Target, a putative two-component system response regulator from Fulvivirga (possibly a single domain of it): MKKKILVIDDDEAMRWLIKKMLEKEYTVDVFSHVANALKHMNQYGHPDVIVTDIHLPVIDGKDFLSNLKTNGLYSAIPVVVISSFKDEQTKSACLEAGADDYIMKPFNPEKLIERINNIINNKRKENTLIR

Starting design, a 91-residue minibinder: GKSVEEEIEEIKEKLEERKKEYEELKKEGKEKESEEVKEVLDMAKALLGFLENLLKAIRANPGKLAAWSLFMFALPVVRDALREIKKVRSQ

A model of the two together, with the target as the first chain:
């Protein structure tokens, strides 16, 4: 029914705020750690979009992104990175690893919502362009 | 109206009221109810800290409108969270 969004961020406030931003239109599952998010995806299936911070405890978010995009089970899932890092090298590395968008913190809530909507709508348009 | 500082102070006062309600539930042995209130309290405390950090960032760079937009979104989220604690106690 509703499209599913999986969120990974070690900041409790950010997890709750992103959930509040998106829960009206989407099913939103939030996690503080990569391990719990991976367990959830393995047990319940993959989301339609992953939103992840790159500064995460234990596992580097860039390593997580690379592992997602090279894993046949998960490589097709669009990934939106959120980050406090402003440097172009970090942004370029995430995009080269396969991130579909990179959004700097703090961000305008309406902009995040719009970016998620556009990603989901682009998947629908790709499916309908085949005649 | 209220200043941003007045809004934050009211949230802090309400948070203290809900902490007292949590402690009363613990003393009464209402463990399920106290756990639900504690989860919301912990989240409200995290959001209040987040709001205070955003306010510092806004003051340091007032032209960065994204911080203000996020602050204005988060403020009612904190207030609604603390209001929901009251509904949990209602039987």
């Amino acid at each position: 029914m509703k499209k599913k969004i999986l969120v990974i961020d070690d900041d409790e406030a950010m997890r709750w705020l992103i959930k509040k931003m998106l829960e009206k239109e989407y099913t939103v599952d939030v996690f503080s750690h990569v391990a719990n998010a991976l367990k959830h995806m393995n047990q319940y299936g993959h989301p339609d979009v992953i939103v992840t911070d790159i500064h995460l405890p234990v596992i580097d978010g860039k390593d997580f992104l690379s592992n997602l995009k090279t894993n046949g089970l998960y490589s097709a899932i669009p990934v939106v990175v959120i980050s406090s890092f402003k440097d172009e090298q970090t942004k370029s590395a995430c995009l080269e690893a396969g991130a579909d968008d990179y959004i700097m913190k703090p961000f305008n809530p309406e902009k995040l919502i719009e970016r998620i909507n556009n990603i989901i709508n682009n998947k629908r348009k790709e499916n309908t362009l085949i005649r | 109206g209220k200043s941003v500082e007045e809004e934050i102070e009211e949230i802090k006062e309400k948070l203290e009221e809900r902490k007292k309600e949590y402690e009363e539930l613990k003393k009464e042995g209402k463990e399920k109810e106290s756990e639900e209130v504690k989860e919301v309290l912990d989240m409200a405390k995290a959001l209040l800290g987040f709001l205070e950090n955003l306010l510092k960032a806004i003051r340091a760079n007032p032209g960065k409108l994204a911080a203000w937009s996020l602050f204005m979104f988060a403020l009612p989220v904190v207030r609604d969270a603390l209001r929901e604690i009251k509904k949990v106690r209602s039987q």

The target site combines helical residues (Glu12, Ala13, Met14, Trp16, Leu17, Lys20, Met21 and Pro109) with loop residues (Asp11, Pro106, Phe107 and Asn108). The binder meets it mainly through helices 2 and 3. All structures and binding changes reported here are a computational model's predictions, not observations.

Every replacement is in the binder. Each variant is made from and compared with the reference, the best design up to that point.

## Variant 1

Glu39Lys in helix 2 and Met72Phe in helix 3 alter residues with no steady target contact. Following these replacements, the complex shows essentially unchanged predicted binding. Neither new side chain engages the target, which probably explains the result, although binder Leu54 now rests against target Pro106. The starting design remains the reference.

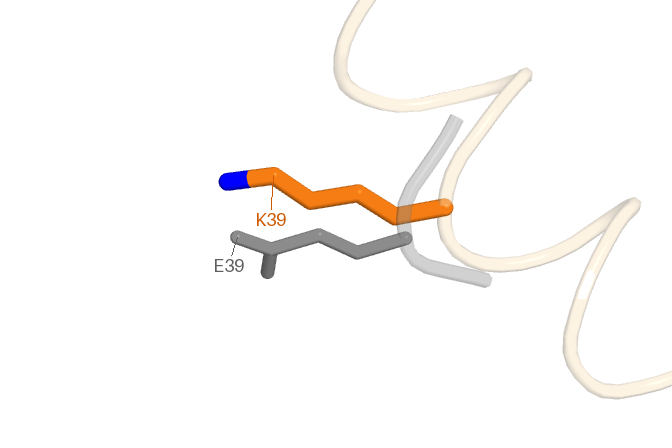
Glu39Lys, with the old side chain gray and the new one orange; target residues, blue in these close-ups, are too distant to appear here. Each close-up shows one of several predicted models, with close polar atoms joined by dashes; a bond that most other predictions lack is treated as absent in the text.

## Variant 2

Phe50Val, Leu54Phe and Ala66Val are combined. Phe50 lies against target Ala13, Met14 and Leu17, Leu54 grazes target Pro106, and Ala66 meets target Phe107. The set is predicted to impair binding severely and is dropped. The model cannot place the binder reliably. Valine may leave the aromatic ring's space unfilled while the other replacements add crowding.

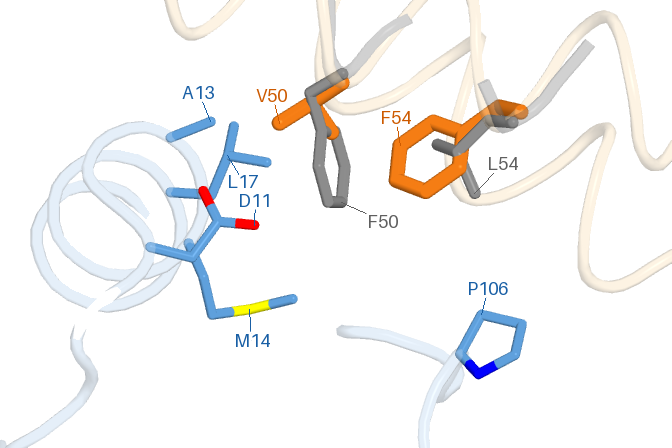
Phe50Val and Leu54Phe overlaid on the reference pose, with target Ala13, Met14, Leu17 and Pro106.

## Variant 3

Ser69Ala and Leu70Asn change neighbors in helix 3, where Ser69 contacts target Asn108 and Leu70 covers target Pro106 and Pro109. For this pair, the model expects binding to fall sharply, and the reference stands. No dependable pose emerges. A polar amide is plausibly a poor partner for nonpolar proline rings, though losing the serine hydroxyl may also contribute.

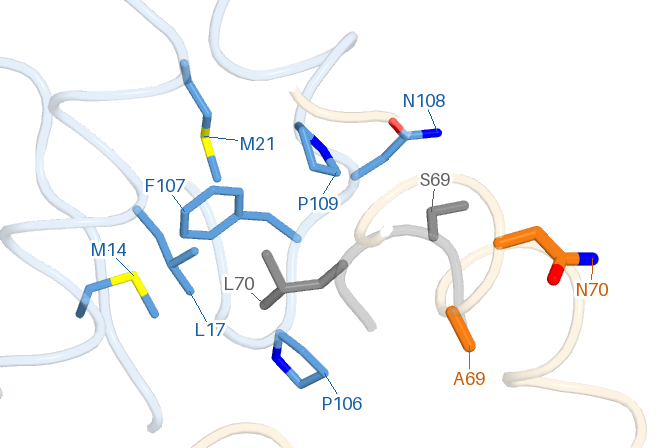
Leu70Asn and Ser69Ala overlaid on the reference pose, near target Pro106, Asn108 and Pro109.

## Variant 4

This variant carries Phe50Leu, Lys64Arg and Ala81Asp. Phe50 covers target Ala13, Met14 and Leu17, and Ala81 touches target Trp16. Lys64, in a loop, contacts target Pro106 near the like charge of target Lys86. Following these replacements, the complex shows impaired predicted binding, so none is kept.

Leu50 no longer reaches Met14, and Asp81 gives up Trp16 for a marginal contact with target Lys20. Arg64 retains both the proline contact and the charge opposition. Reduced nonpolar packing is the likely cost.

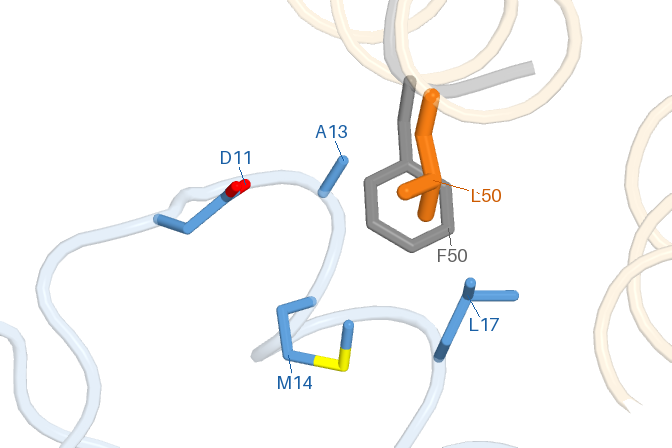
Phe50Leu beside target Asp11, Ala13, Met14 and Leu17.

## Variant 5

Ala66Asn, Ser69Ala and Phe73Arg all fall in helix 3. Ala66 and Ser69 contact target Phe107 and Asn108, respectively, while Phe73 spans target Leu17, Lys20, Met21 and Pro109. The combination greatly weakens predicted binding and is set aside. The binder's placement becomes uncertain. Arginine is a plausible cause, since it brings positive charge into a largely nonpolar patch beside a lysine.

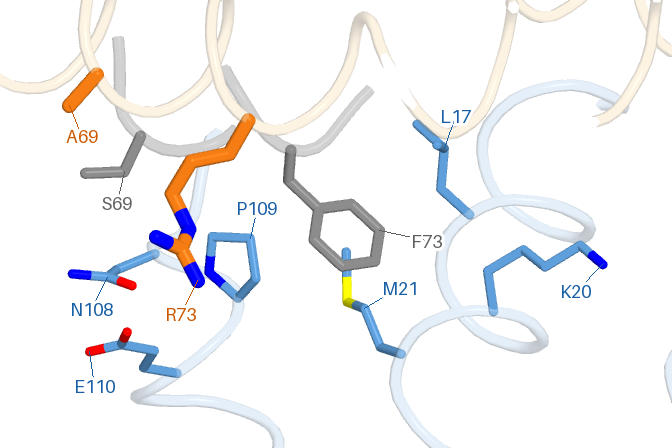
Phe73Arg and Ser69Ala overlaid on the reference pose, near target Leu17, Lys20, Met21, Asn108 and Pro109.

## Variant 6

Glu23Lys and Leu25Val alter helix 1 residues without steady target contacts, and Leu70Met changes the residue over target Pro106 and Pro109. For these replacements, the model expects binding to rise, and the variant becomes the reference.

Met70 keeps Pro109 and exchanges Pro106 for target Met21 and Phe107. Its flexible, unbranched chain may fit this nonpolar recess better than leucine does. The helix 1 residues stay off the interface, but indirect effects cannot be excluded.

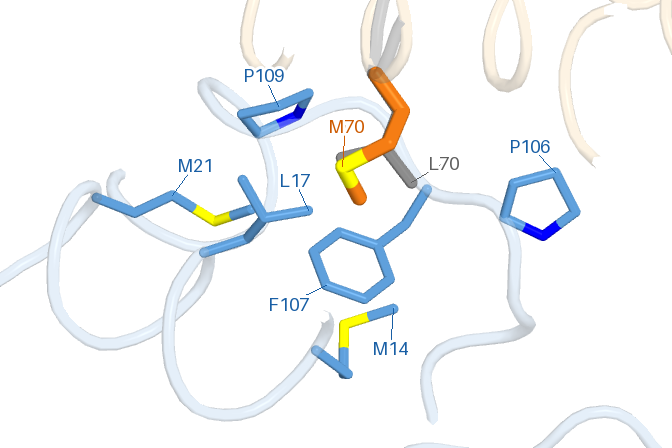
Leu70Met among target Met21, Pro106, Phe107 and Pro109.

## Variant 7

Leu47Glu, Ala67Ser and Met70Trp come next. Leu47 sits against target Ala13, Trp16 and Leu17, Ala67 against target Pro106, and Met70 against target Met21, Phe107 and Pro109. Following these replacements, the complex shows greatly impaired predicted binding, and they are discarded. No reliable arrangement is found. Burying a carboxylate at position 47 is probably costly, and tryptophan may be too large at 70.

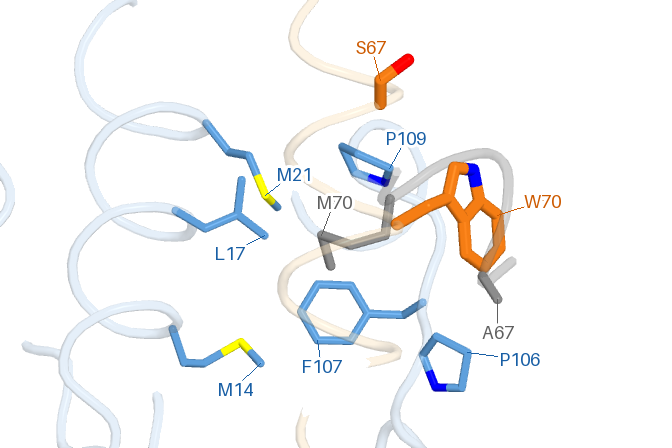
Met70Trp and Ala67Ser near target Met21, Pro106, Phe107 and Pro109.

## Variant 8

Ala46Leu and Ala66Gln enlarge residues that touch target Glu12 and Phe107, respectively, while Phe50Val shrinks the residue over target Ala13, Met14 and Leu17. The set is predicted to weaken binding substantially and is not retained. The docking is too uncertain to assign contacts. The alanines may occupy tight spaces, but their replacement cannot be separated from the loss of the ring.

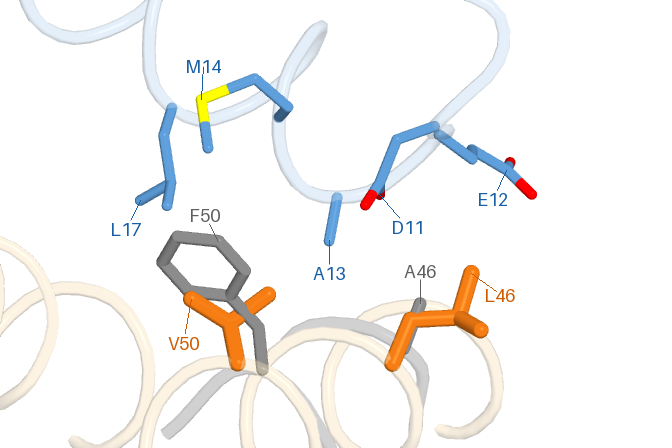
Phe50Val and Ala46Leu beside target Glu12, Ala13, Met14 and Leu17.

## Variant 9

Phe50Val is now paired with Lys64His. Phe50 contacts target Ala13, Met14 and Leu17, and Lys64 lies near target Lys86. For this pair, the model expects binding to fall, leaving the reference in place.

Val50 only brushes Ala13 and Leu17. Binder Ala46 also loses target Glu12, and binder Met70 loses target Pro109. His64 removes the charge opposition and rests on target Pro106, so the undersized valine is the more likely liability.

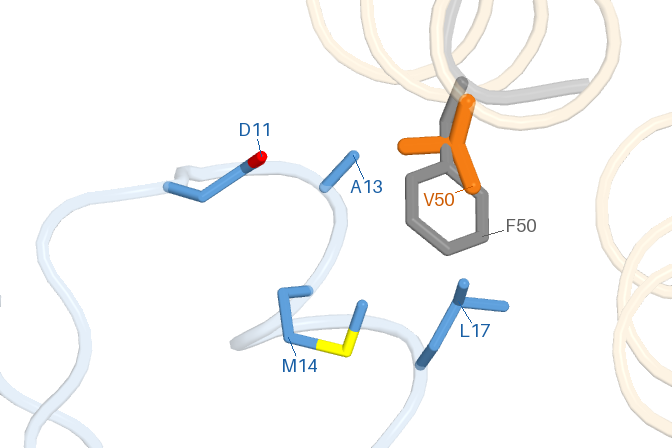
Phe50Val with target Asp11, Ala13, Met14 and Leu17.

## Variant 10

Leu47Ala, Ala67Val and Phe73Leu change side-chain size without adding polarity. Leu47 contacts target Ala13, Trp16 and Leu17; Ala67 contacts target Pro106; and Phe73 contacts target Leu17, Lys20, Met21 and Pro109. Following these replacements, the complex shows much weaker predicted binding, and the reference is unchanged. The model settles on no trustworthy pose, suggesting that this surface needs matching shape as well as hydrophobicity.

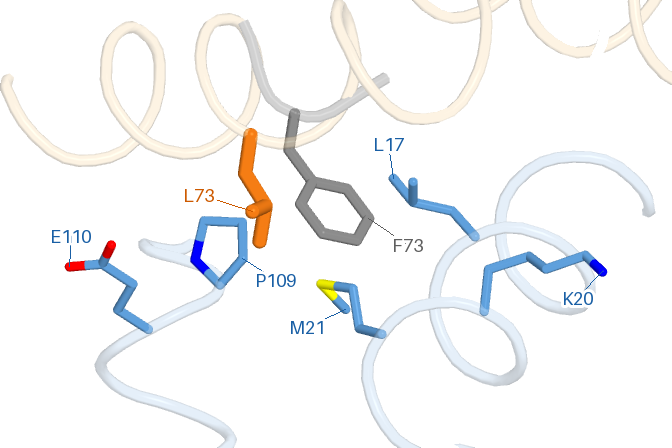
Phe73Leu near target Leu17, Lys20, Met21 and Pro109.

## Variant 11

Ala46Met and Leu54Ile alter helix 2 residues that rest on target Glu12 and Pro106, respectively. The pair is predicted to impair binding strongly and is dropped. Met46 adds a contact with target Ala13, but Ile54 scarcely reaches Pro106, and binder Leu47 loses target Trp16. The longer methionine may shift the helix, although the contacts only partly explain so large an effect.

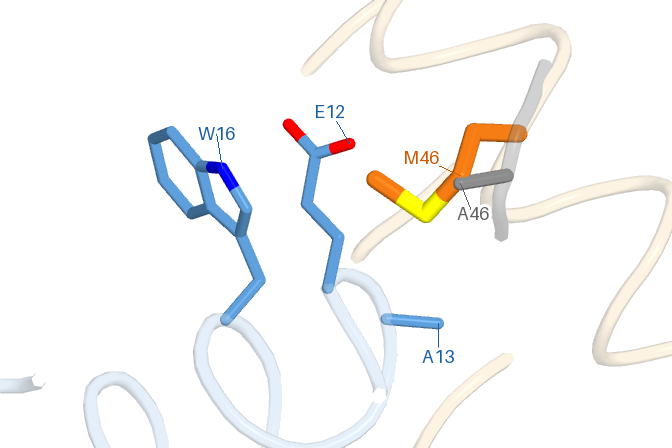
Ala46Met beside target Glu12, Ala13 and Trp16.

## Variant 12

Met43Lys changes a helix 2 residue against target Glu12 and Trp16, and Val77Ala shortens a helix 3 residue against target Leu17 and Lys20. For these replacements, the model expects binding to drop steeply, and neither is kept. Both new residues touch only Trp16. Alanine probably leaves a gap over Leu17, while lysine adds charge beside the tryptophan without pairing with Glu12.

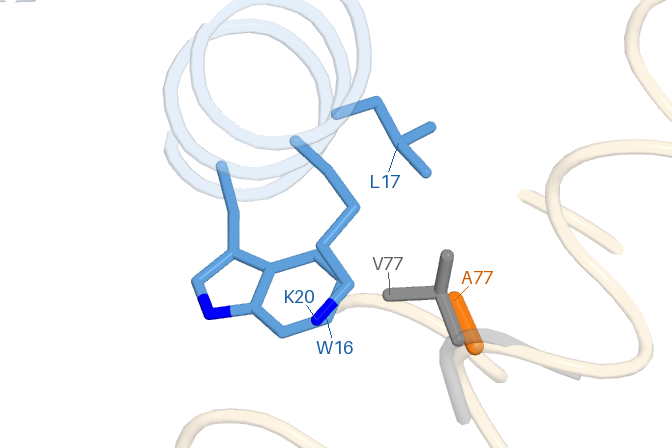
Val77Ala with target Trp16, Leu17 and Lys20.

## Variant 13

Leu54Lys, Lys64Gly and Ala66Asp affect residues next to target Pro106, Lys86 and Phe107, respectively. Following these replacements, the complex shows severely impaired predicted binding, so the reference stands. The binder has no well-defined position. Placing charges against proline and phenylalanine probably outweighs any relief of the repulsion between lysines, and glycine may loosen the binder loop.

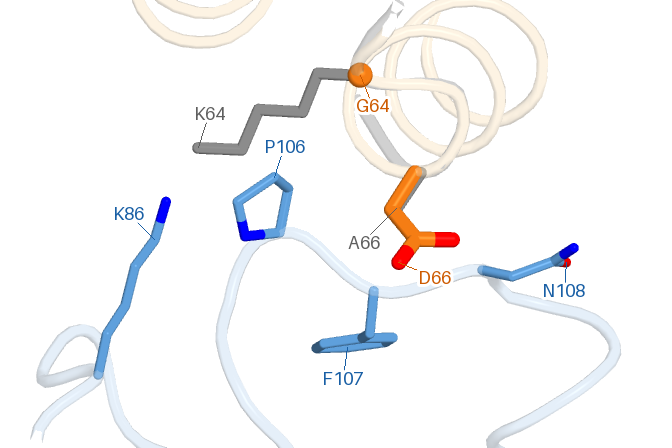
Ala66Asp and Lys64Gly near target Lys86, Pro106, Phe107 and Asn108.

## Variant 14

Ala66Lys, Met70Leu and Phe73Lys run along one face of helix 3. Ala66 touches target Phe107, Met70 reaches target Met21, Phe107 and Pro109, and Phe73 covers target Leu17, Lys20, Met21 and Pro109. The set greatly reduces predicted binding and is discarded. No convincing pose remains. Because the starting design accommodates Leu70, the lysines facing nonpolar surface are the likelier cause.

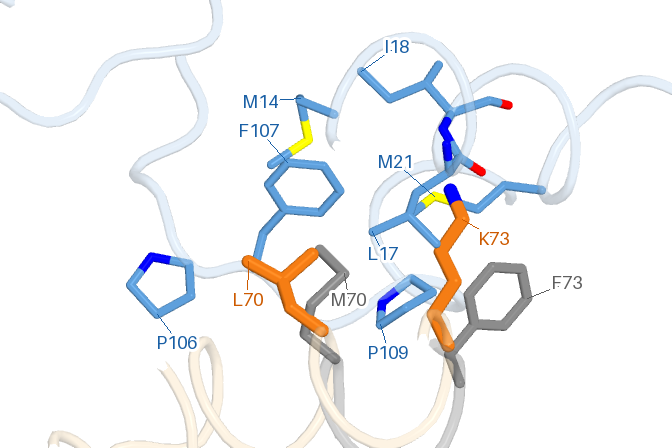
Phe73Lys and Met70Leu overlaid on the reference pose, near target Leu17, Met21, Phe107 and Pro109.

## Variant 15

Glu39Ile and Met43Gly lie a turn apart in helix 2. Glu39 has no steady target contact, whereas Met43 presses on target Glu12 and Trp16. For this pair, the model expects binding to rise, and both replacements enter the reference.

Ile39 lightly touches Trp16, Gly43 only skims Glu12 and Trp16, and binder Ala46 gains target Ala13. Removing the methionine side chain may let the helix settle closer, although isoleucine could also contribute.

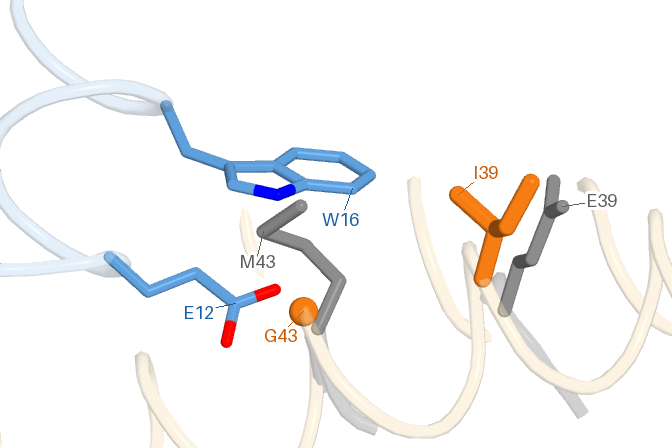
Met43Gly and Glu39Ile beside target Glu12 and Trp16.

## Variant 16

Asp42Trp, Phe50Ala and Ala66Asn are introduced together. Asp42 grazes target Glu12, Phe50 covers target Ala13, Met14 and Leu17, and Ala66 meets target Phe107. Following these replacements, the complex shows far weaker predicted binding, and none is carried forward. The pose cannot be assigned with confidence. Losing the ring at position 50 is a likely contributor, consistent with the earlier variants that shrink it.

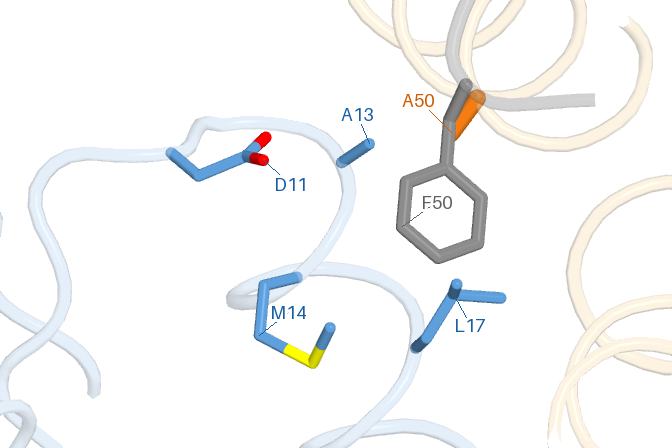
Phe50Ala overlaid on the reference pose, with target Asp11, Ala13, Met14 and Leu17.

## Variant 17

This variant combines Val40Leu, Lys64Gln and Ala81Leu. Val40 brushes target Trp16, Ala81 rests against it, and Lys64 sits near target Lys86. The combination is predicted to improve binding and becomes the reference.

Neutral Gln64 removes the charge opposition and lightly touches target Pro106, while binder Leu54 loses its packing on that proline. Leu40 remains marginal, and Leu81 keeps the Trp16 contact with a larger nonpolar side chain. Reduced repulsion and fuller coverage of the tryptophan may both help.

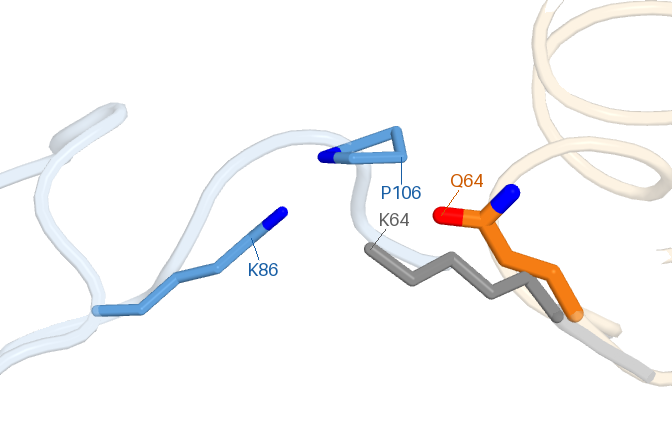
Lys64Gln near target Lys86 and Pro106.

## Variant 18

Leu47Phe enlarges the residue against target Ala13, Trp16 and Leu17, and Ala74Glu changes another that touches target Leu17. For this pair, the model expects binding to fall sharply, and the reference is retained. The binder can no longer be placed reliably. Both replacements add bulk around Leu17, and glutamate probably buries a charge there as well.

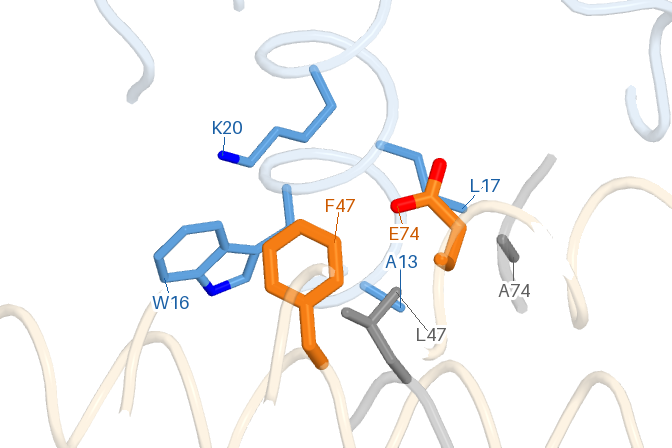
Leu47Phe and Ala74Glu overlaid on the reference pose, with target Ala13, Trp16, Leu17 and Lys20.

## Final design and site preferences

Variant 17 is the best design overall, with a confidently modelled interface and much stronger predicted binding than the start. It carries Glu23Lys, Leu25Val, Glu39Ile, Val40Leu, Met43Gly, Lys64Gln, Leu70Met and Ala81Leu.

Final sequence: GKSVEEEIEEIKEKLEERKKEYKEVKKEGKEKESEEVKILLDGAKALLGFLENLLKAIRANPGQLAAWSMFMFALPVVRDLLREIKKVRSQ

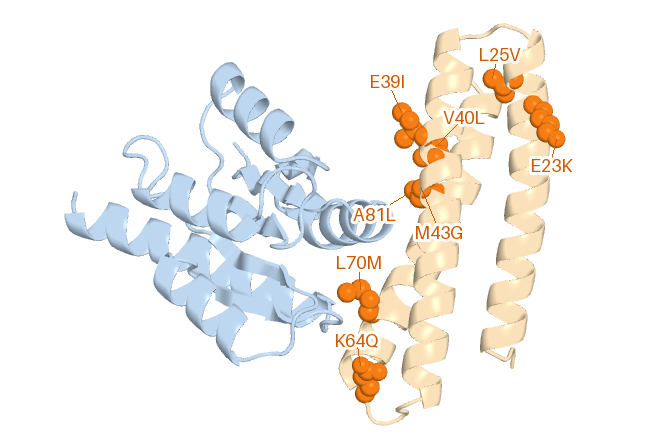
The final complex, with the target pale blue, the binder pale orange and side chains that differ from the start as orange spheres.

Every variant combines replacements, so preferences at single positions are inferences. The predictions favor a closely fitted nonpolar face centered on target Leu17, carried by binder Leu47, Phe50, Phe73 and Val77. Aromatic rings suit positions 50 and 73, and medium aliphatic chains suit 47 and 77. Flexible Met70 extends this face to target Met21, Phe107 and Pro109.

Around that core, the predictions favor small binder residues: alanine at 46, 66, 67 and 74, serine at 69, and glycine at 43 together with Ile39. Leucine at 81 suits target Trp16, and neutral glutamine at 64 suits the vicinity of target Lys86. They disfavor shrinking the phenylalanines, crowding the closely packed alanines, and placing charged or strongly polar groups against the target's nonpolar surface.